Researcher: The target is a nuclear transport factor 2 family protein from Ferrimonas.

Target sequence: MSPTPQVAHVDPAALLLRRFVALYQQLDHGQLHRLGEVYHPQISFIDPLHRVEGLPALTHYFDGLYRRLKQCRVQIHDQLVQGDQAALYWTMEFNHPSLNHGDTVRLEGHSHLKFGALIHYHRDYFDAGQMLYEQLPLLGSVIRRVKLRVAP

Starting minibinder: SDAETVRAMRDVVQFFLDMFADEHDIKRIDMEVEGEENDDGDWDFDFDIDIKLPEKADGKEWTEEEKQRIRDLFLKAFDKFMENINAYAAR

Predicted complex (target, then binder):
Amino acid sequence: MSPTPQVAHVDPAALLLRRFVALYQQLDHGQLHRLGEVYHPQISFIDPLHRVEGLPALTHYFDGLYRRLKQCRVQIHDQLVQGDQAALYWTMEFNHPSLNHGDTVRLEGHSHLKFGALIHYHRDYFDAGQMLYEQLPLLGSVIRRVKLRVAP
Amino acid sequence: SDAETVRAMRDVVQFFLDMFADEHDIKRIDMEVEGEENDDGDWDFDFDIDIKLPEKADGKEWTEEEKQRIRDLFLKAFDKFMENINAYAAR
Repeated sequence: MSPTPQVAHVDPAALLLRRFVALYQQLDHGQLHRLGEVYHPQISFIDPLHRVEGLPALTHYFDGLYRRLKQCRVQIHDQLVQGDQAALYWTMEFNHPSLNHGDTVRLEGHSHLKFGALIHYHRDYFDAGQMLYEQLPLLGSVIRRVKLRVAP
Repeated sequence: SDAETVRAMRDVVQFFLDMFADEHDIKRIDMEVEGEENDDGDWDFDFDIDIKLPEKADGKEWTEEEKQRIRDLFLKAFDKFMENINAYAAR
């Protein structure tokens, strides 16, 4: 009777992170219904532009973002994992009509994740100035006047 | 050139306007921008911004208090956005 091959230990954190990476590398406008596969309903999500609490709010935030971003591709190329936390390092390429004359924008960043069975904390770190402000000539900007109207 | 500078500012601010509109369920934000270089070599910008609110689900009109809340939220967010631009330029 042959000995049973040893079954490799399945690390729940490694499984969760593998699902997260696979989801994010395939993420687009049509895949937002899948965020609950990796995120806790009470997810706290932070990036340089927004702070978002809860999965419904996160889905709404991503819906607006991915609707505006054309041809968005995310590549996660490195990760460091310690216990119930991870750092993931990525490159994102996308197109937006108001950025880079509509040509591809390349953004590098990293994410800090905290998790149990699901991710309950996600903070993205990227240079929002590099993304938005490199297109501006070197200038000190002064807003002289803002004329603002609000009406139906 | 001057036209390129004004266009660059328009594009960056348009990105902000799109995000603000989505976050607050605003129907549309229209914007006109003019700019000129001042004596110090910096730039002065004038913005003309029109926020178009959607019809309320109950058919009621937006009150002046509700409109004022939107103005206050917008100006605070816009001021912060421009602070970030200036902070980036200082790097």

All structures and binding effects here are predictions, as none of these binders has been made or tested.

What does changing the binder's phenylalanine 45 to aspartate do?

Modeller: Predicted affinity falls. Phe45 lies against target Ser141 and pairs its backbone with target Val142 and Arg144, whereas the mutant has no reliably modelled binding position. Aspartate is charged and a poor strand former, which may disrupt that pairing. The starting design remains the reference.

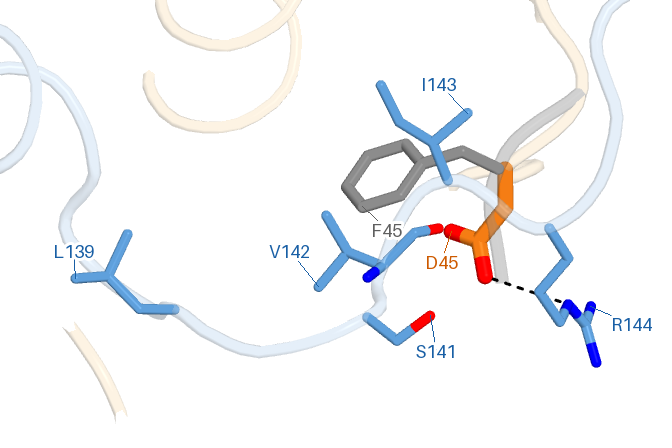
Phenylalanine 45 to aspartate, with the old side chain gray, the new one orange, and target residues including Ser141, Val142 and Arg144 blue. Only one of the repeated predictions is pictured each time, with dashes for its possible hydrogen bonds; the text goes by what most predictions agree on, which may be fewer bonds.

Researcher: And aspartate 22 to threonine with phenylalanine 47 to aspartate?

Modeller: The pair is predicted to impair binding and is dropped. In the binder's first helix, Asp22 forms a salt bridge with target Arg68. On its second strand, Phe47 touches target Ile143 and pairs with the backbone of target Arg145 and Lys147. The mutant cannot be placed with confidence, and either substitution could be responsible.

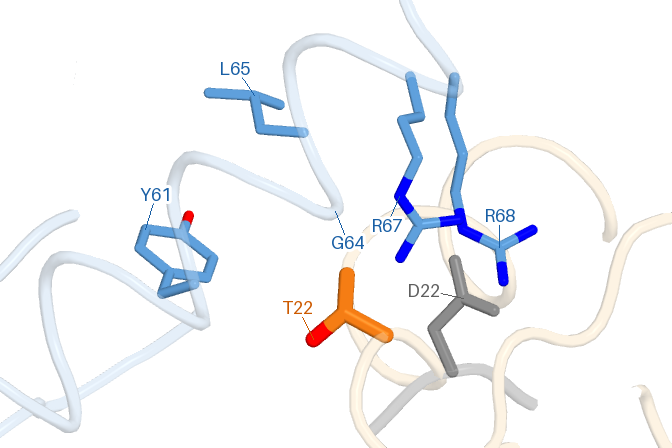
Aspartate 22 to threonine, near target Tyr61, Arg67 and Arg68.

Researcher: What about lysine 67 to methionine, in the second helix?

Modeller: Predicted affinity rises, making this the reference. Both side chains contact target Val150, but uncharged methionine plausibly suits that nonpolar partner better. The strand pairing also shifts: binder Gly41 and Asp42 gain hydrogen bonds to target Gly140 and Ser141, while binder Trp43 loses one to target Val142.

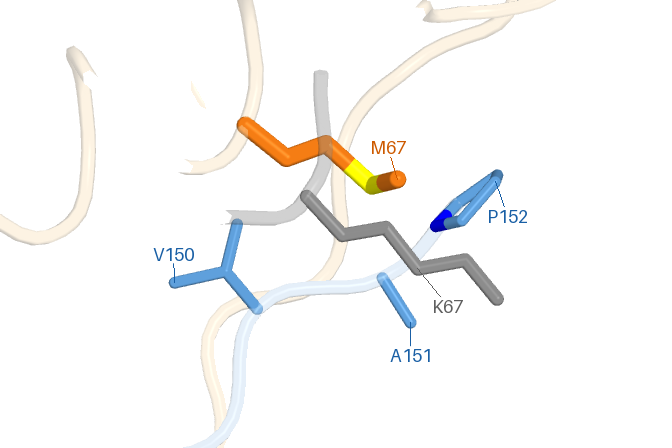
Lysine 67 to methionine, beside target Val150, Ala151 and Pro152.

Researcher: How about aspartate 18 to methionine plus methionine 19 to phenylalanine?

Modeller: Together they are computed to be unfavorable, so neither stays. In the first helix, Phe19 keeps the contact with target His50 and adds target Leu49, Tyr61 and Leu65, but Met18 gives up a salt bridge to target Arg68. That loss may outweigh the extra packing, though the effects cannot be separated.

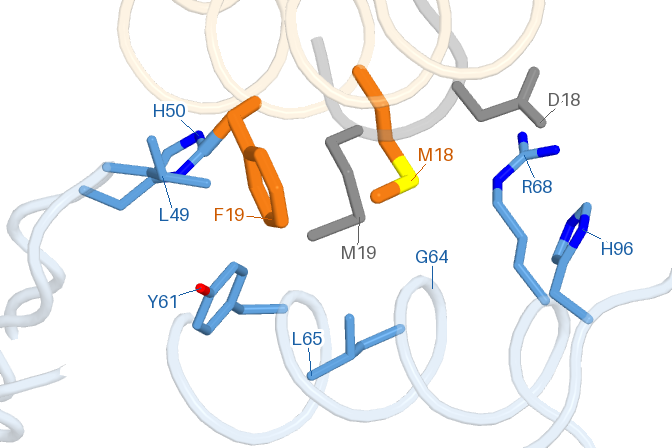
Aspartate 18 to methionine and methionine 19 to phenylalanine, with target Leu49, His50, Tyr61 and Arg68.

Researcher: Phenylalanine 74 to glutamate?

Modeller: Predicted affinity is about the same, and the reference stands. This second-helix position loses most of its contact with target Leu148, while binder Arg71 gains a hydrogen bond to that leucine's backbone, perhaps compensating.

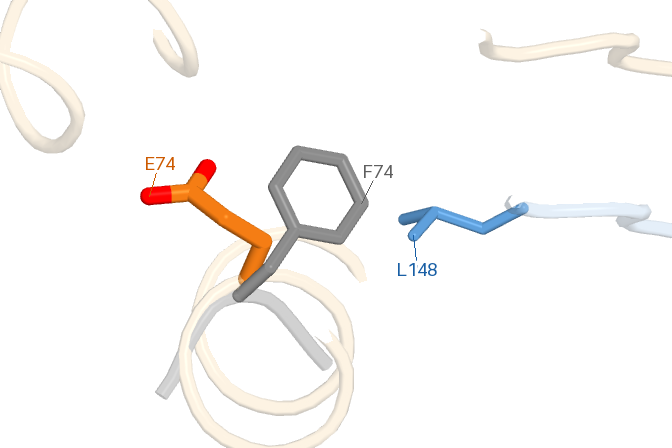
Phenylalanine 74 to glutamate, next to target Leu148.

Researcher: What happens with aspartate 44 to alanine, on the second strand?

Modeller: Predicted binding hardly changes, so Asp44 stays. Either residue only grazes target Ile143, suggesting that the carboxylate contributes little here.

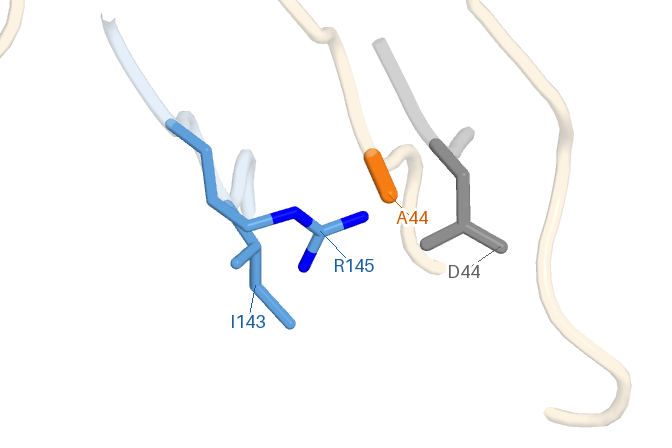
Aspartate 44 to alanine, with target Ile143 and Arg145.

Researcher: And aspartate 44 to leucine?

Modeller: This is computed to be neutral and is not kept. Leucine does rest against target Ile143, but with acidic, small and larger nonpolar side chains faring alike, the position appears tolerant.

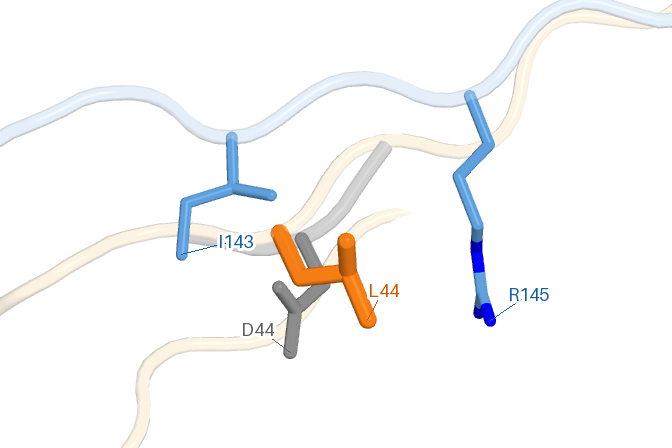
Aspartate 44 to leucine, with target Ile143 and Arg145.

Researcher: What about aspartate 22 to isoleucine with isoleucine 85 to tryptophan?

Modeller: Predicted affinity holds roughly steady, leaving the reference unchanged. Ile22 retains a backbone hydrogen bond to target His60 and adds packing against target Tyr61, Gly64 and Arg68. In the second helix, Trp85 extends beyond target Tyr133 and Leu136 to Leu139 and Val142. However, binder Gly41 and Asn86 lose hydrogen bonds to the target backbone, possibly cancelling those gains.

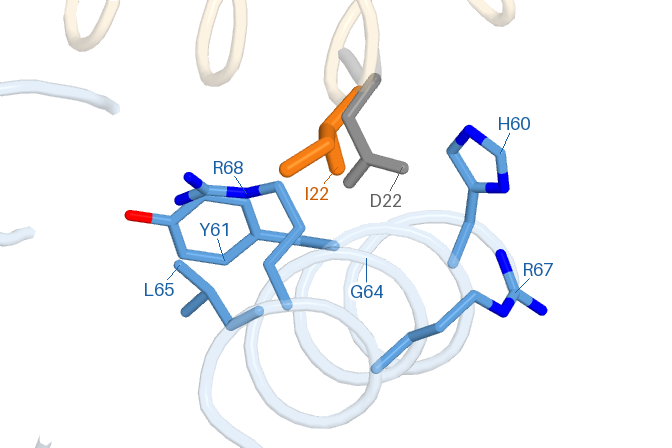
Aspartate 22 to isoleucine, among target His60, Tyr61, Gly64 and Arg68.

Researcher: Valine 12 to alanine, in the first helix?

Modeller: There is little predicted effect on binding, and Val12 stays. Valine touches target Tyr133, Gln135 and Leu136, while alanine merely brushes target Leu132. New contacts along the helix, such as binder Ala8 with target Gln135, may make up the difference.

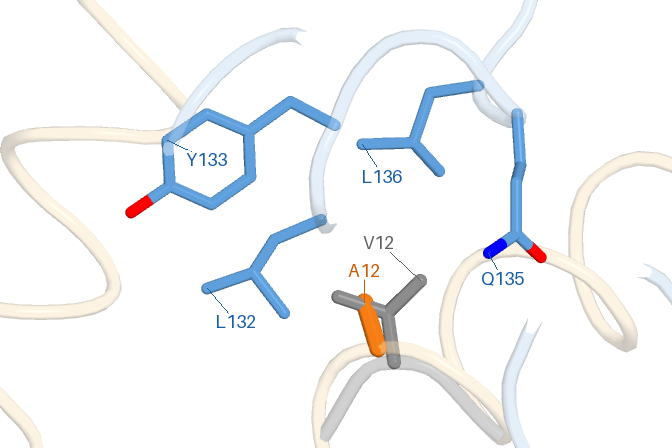
Valine 12 to alanine, near target Leu132, Tyr133, Gln135 and Leu136.

Researcher: How does methionine 19 to glutamine fare?

Modeller: Predicted affinity increases greatly, and this mutant becomes the reference. Like methionine, glutamine sits against target His50. Binder Phe15 gains contact with target Leu49, while binder Glu23 loses its packing against His50 and binder Gly41 its bond to target Gly140. A polar amide may suit the histidine's surroundings, but the contacts do not explain so large a gain.

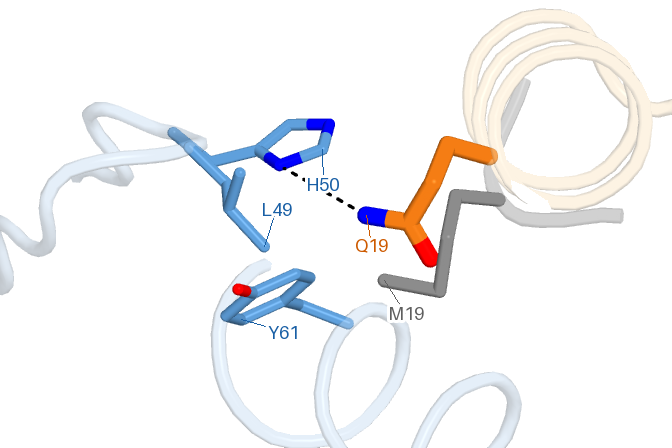
Methionine 19 to glutamine, beside target Leu49, His50 and Tyr61.

Researcher: And asparagine 86 to phenylalanine, in the second helix?

Modeller: Predicted affinity falls sharply, so Asn86 is retained. Both residues touch target Val142, but only asparagine hydrogen-bonds to its backbone. The ring probably leaves that backbone group without a partner, and binder Val12 and Phe81 also lose contact with target Tyr133.

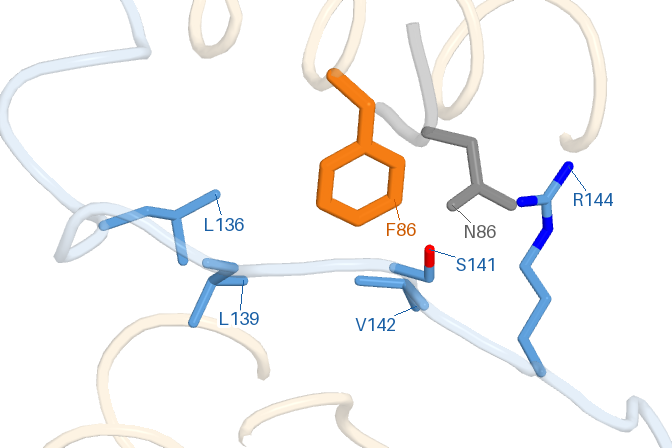
Asparagine 86 to phenylalanine, near target Leu139, Val142 and Arg144.

Researcher: What does phenylalanine 81 to leucine do?

Modeller: It is predicted to improve binding and joins the reference. This second-helix position keeps its contact with target Tyr133 and gives up target Leu132, while binder Ile85 now reaches target Leu136. The smaller side chain may let the helix settle more comfortably.

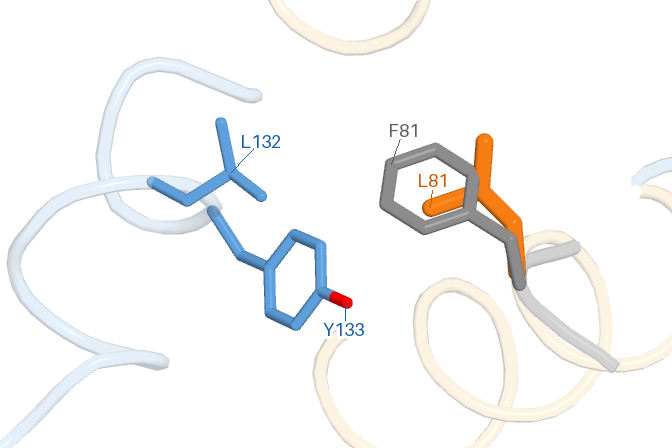
Phenylalanine 81 to leucine, with target Leu132 and Tyr133.

Researcher: Phenylalanine 47 to glutamate together with phenylalanine 78 to tyrosine?

Modeller: The combination is computed to be strongly unfavorable and is discarded. Glu47 keeps the backbone pairing but trades packing against target Arg144 and Val146 for a salt bridge to Arg144. Tyr78, in the second helix, still touches Val146 and adds a hydrogen bond to the same arginine, which loses its salt bridge with binder Asp79. The new polar contacts probably fail to repay these losses, though neither substitution can be blamed alone.

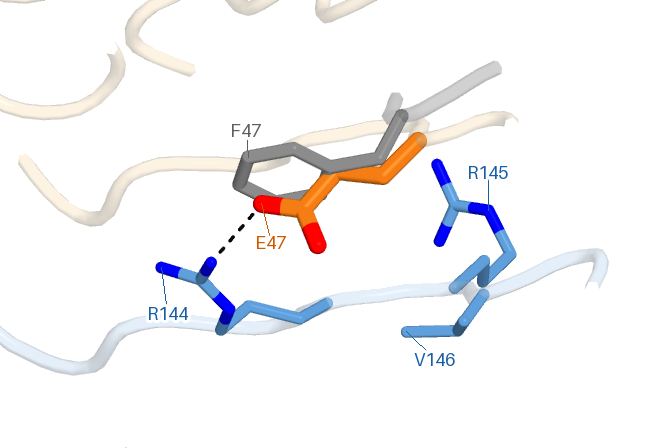
Phenylalanine 47 to glutamate, alongside target Arg144, Arg145 and Val146.

Researcher: How about aspartate 11 to histidine, in the first helix?

Modeller: Predicted affinity decreases, and the reference keeps Asp11. Both side chains lie against target Ser98, so the contacts offer no clear explanation.

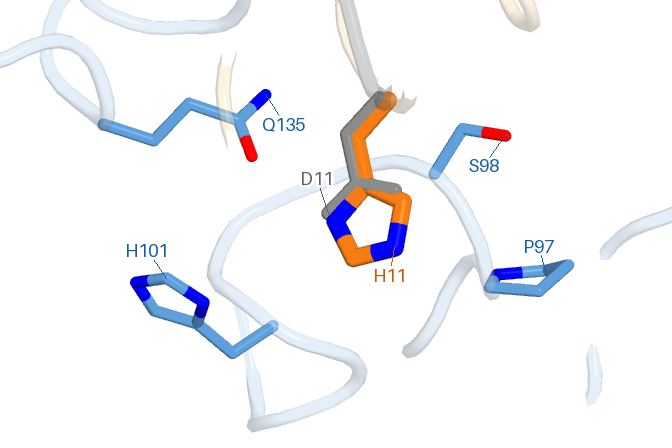
Aspartate 11 to histidine, near target Pro97, Ser98 and His101.

Researcher: And methionine 82 to phenylalanine with asparagine 84 to aspartate?

Modeller: Predicted affinity rises, and both second-helix substitutions are kept. Phe82 contacts target Val142 as well as Arg144, where methionine reaches only the arginine. Asp84 touches target Tyr133 as asparagine does, and binder Ile85 loses contact with target Leu136. Broader packing by the ring may help, but the credit belongs to the pair.

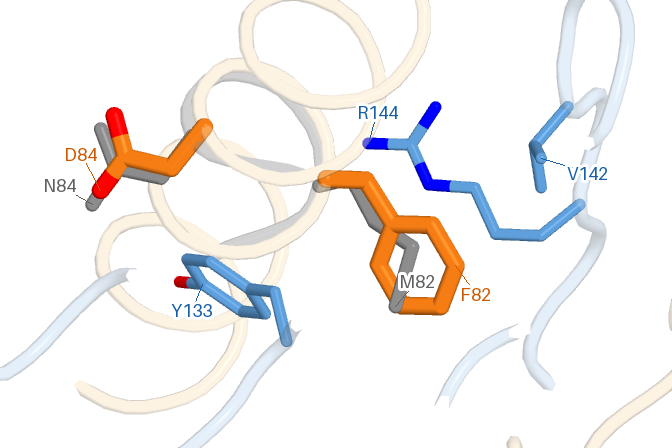
Methionine 82 to phenylalanine and asparagine 84 to aspartate, with target Tyr133, Val142 and Arg144.

Researcher: Which design comes out best overall?

Modeller: The one carrying Gln19, Met67, Leu81, Phe82 and Asp84, whose predicted binding is far better than the starting design's.

Its sequence: SDAETVRAMRDVVQFFLDQFADEHDIKRIDMEVEGEENDDGDWDFDFDIDIKLPEKADGKEWTEEEMQRIRDLFLKAFDKLFEDINAYAAR

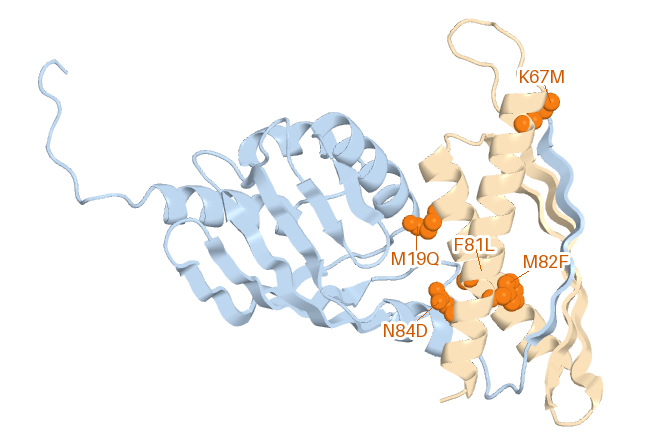
The whole final complex, with the target pale blue, the binder pale orange, and side chains that differ from the start as orange spheres.

Researcher: What does this target want from a binder?

Modeller: The predictions favor backbone pairing from binder Gly41 to Leu53 along target Gly140 to Ala151, backed by nonpolar side chains. Binder Phe45 and Phe82 cover target Val142, binder Phe47 and Phe78 cover target Val146, and binder Met67 meets target Val150. Nearby, binder Phe15 lies among target Leu49, Leu99 and Leu132, and leucine is preferred to phenylalanine at binder position 81, beside target Tyr133.

They also favor particular polar residues on the binder: Gln19 at target His50, Asn86 bonding to the backbone of target Val142, and Asp11 over histidine at target Ser98. Binder Asp18 and Asp22 supply salt bridges to target Arg68.

The predictions argue against aspartate at binder position 45, phenylalanine at 86 and, with evidence only from paired substitutions, acids at 47. Binder positions 12, 44 and 74 tolerate the substitutions tried, and extra contact alone does not ensure higher predicted affinity.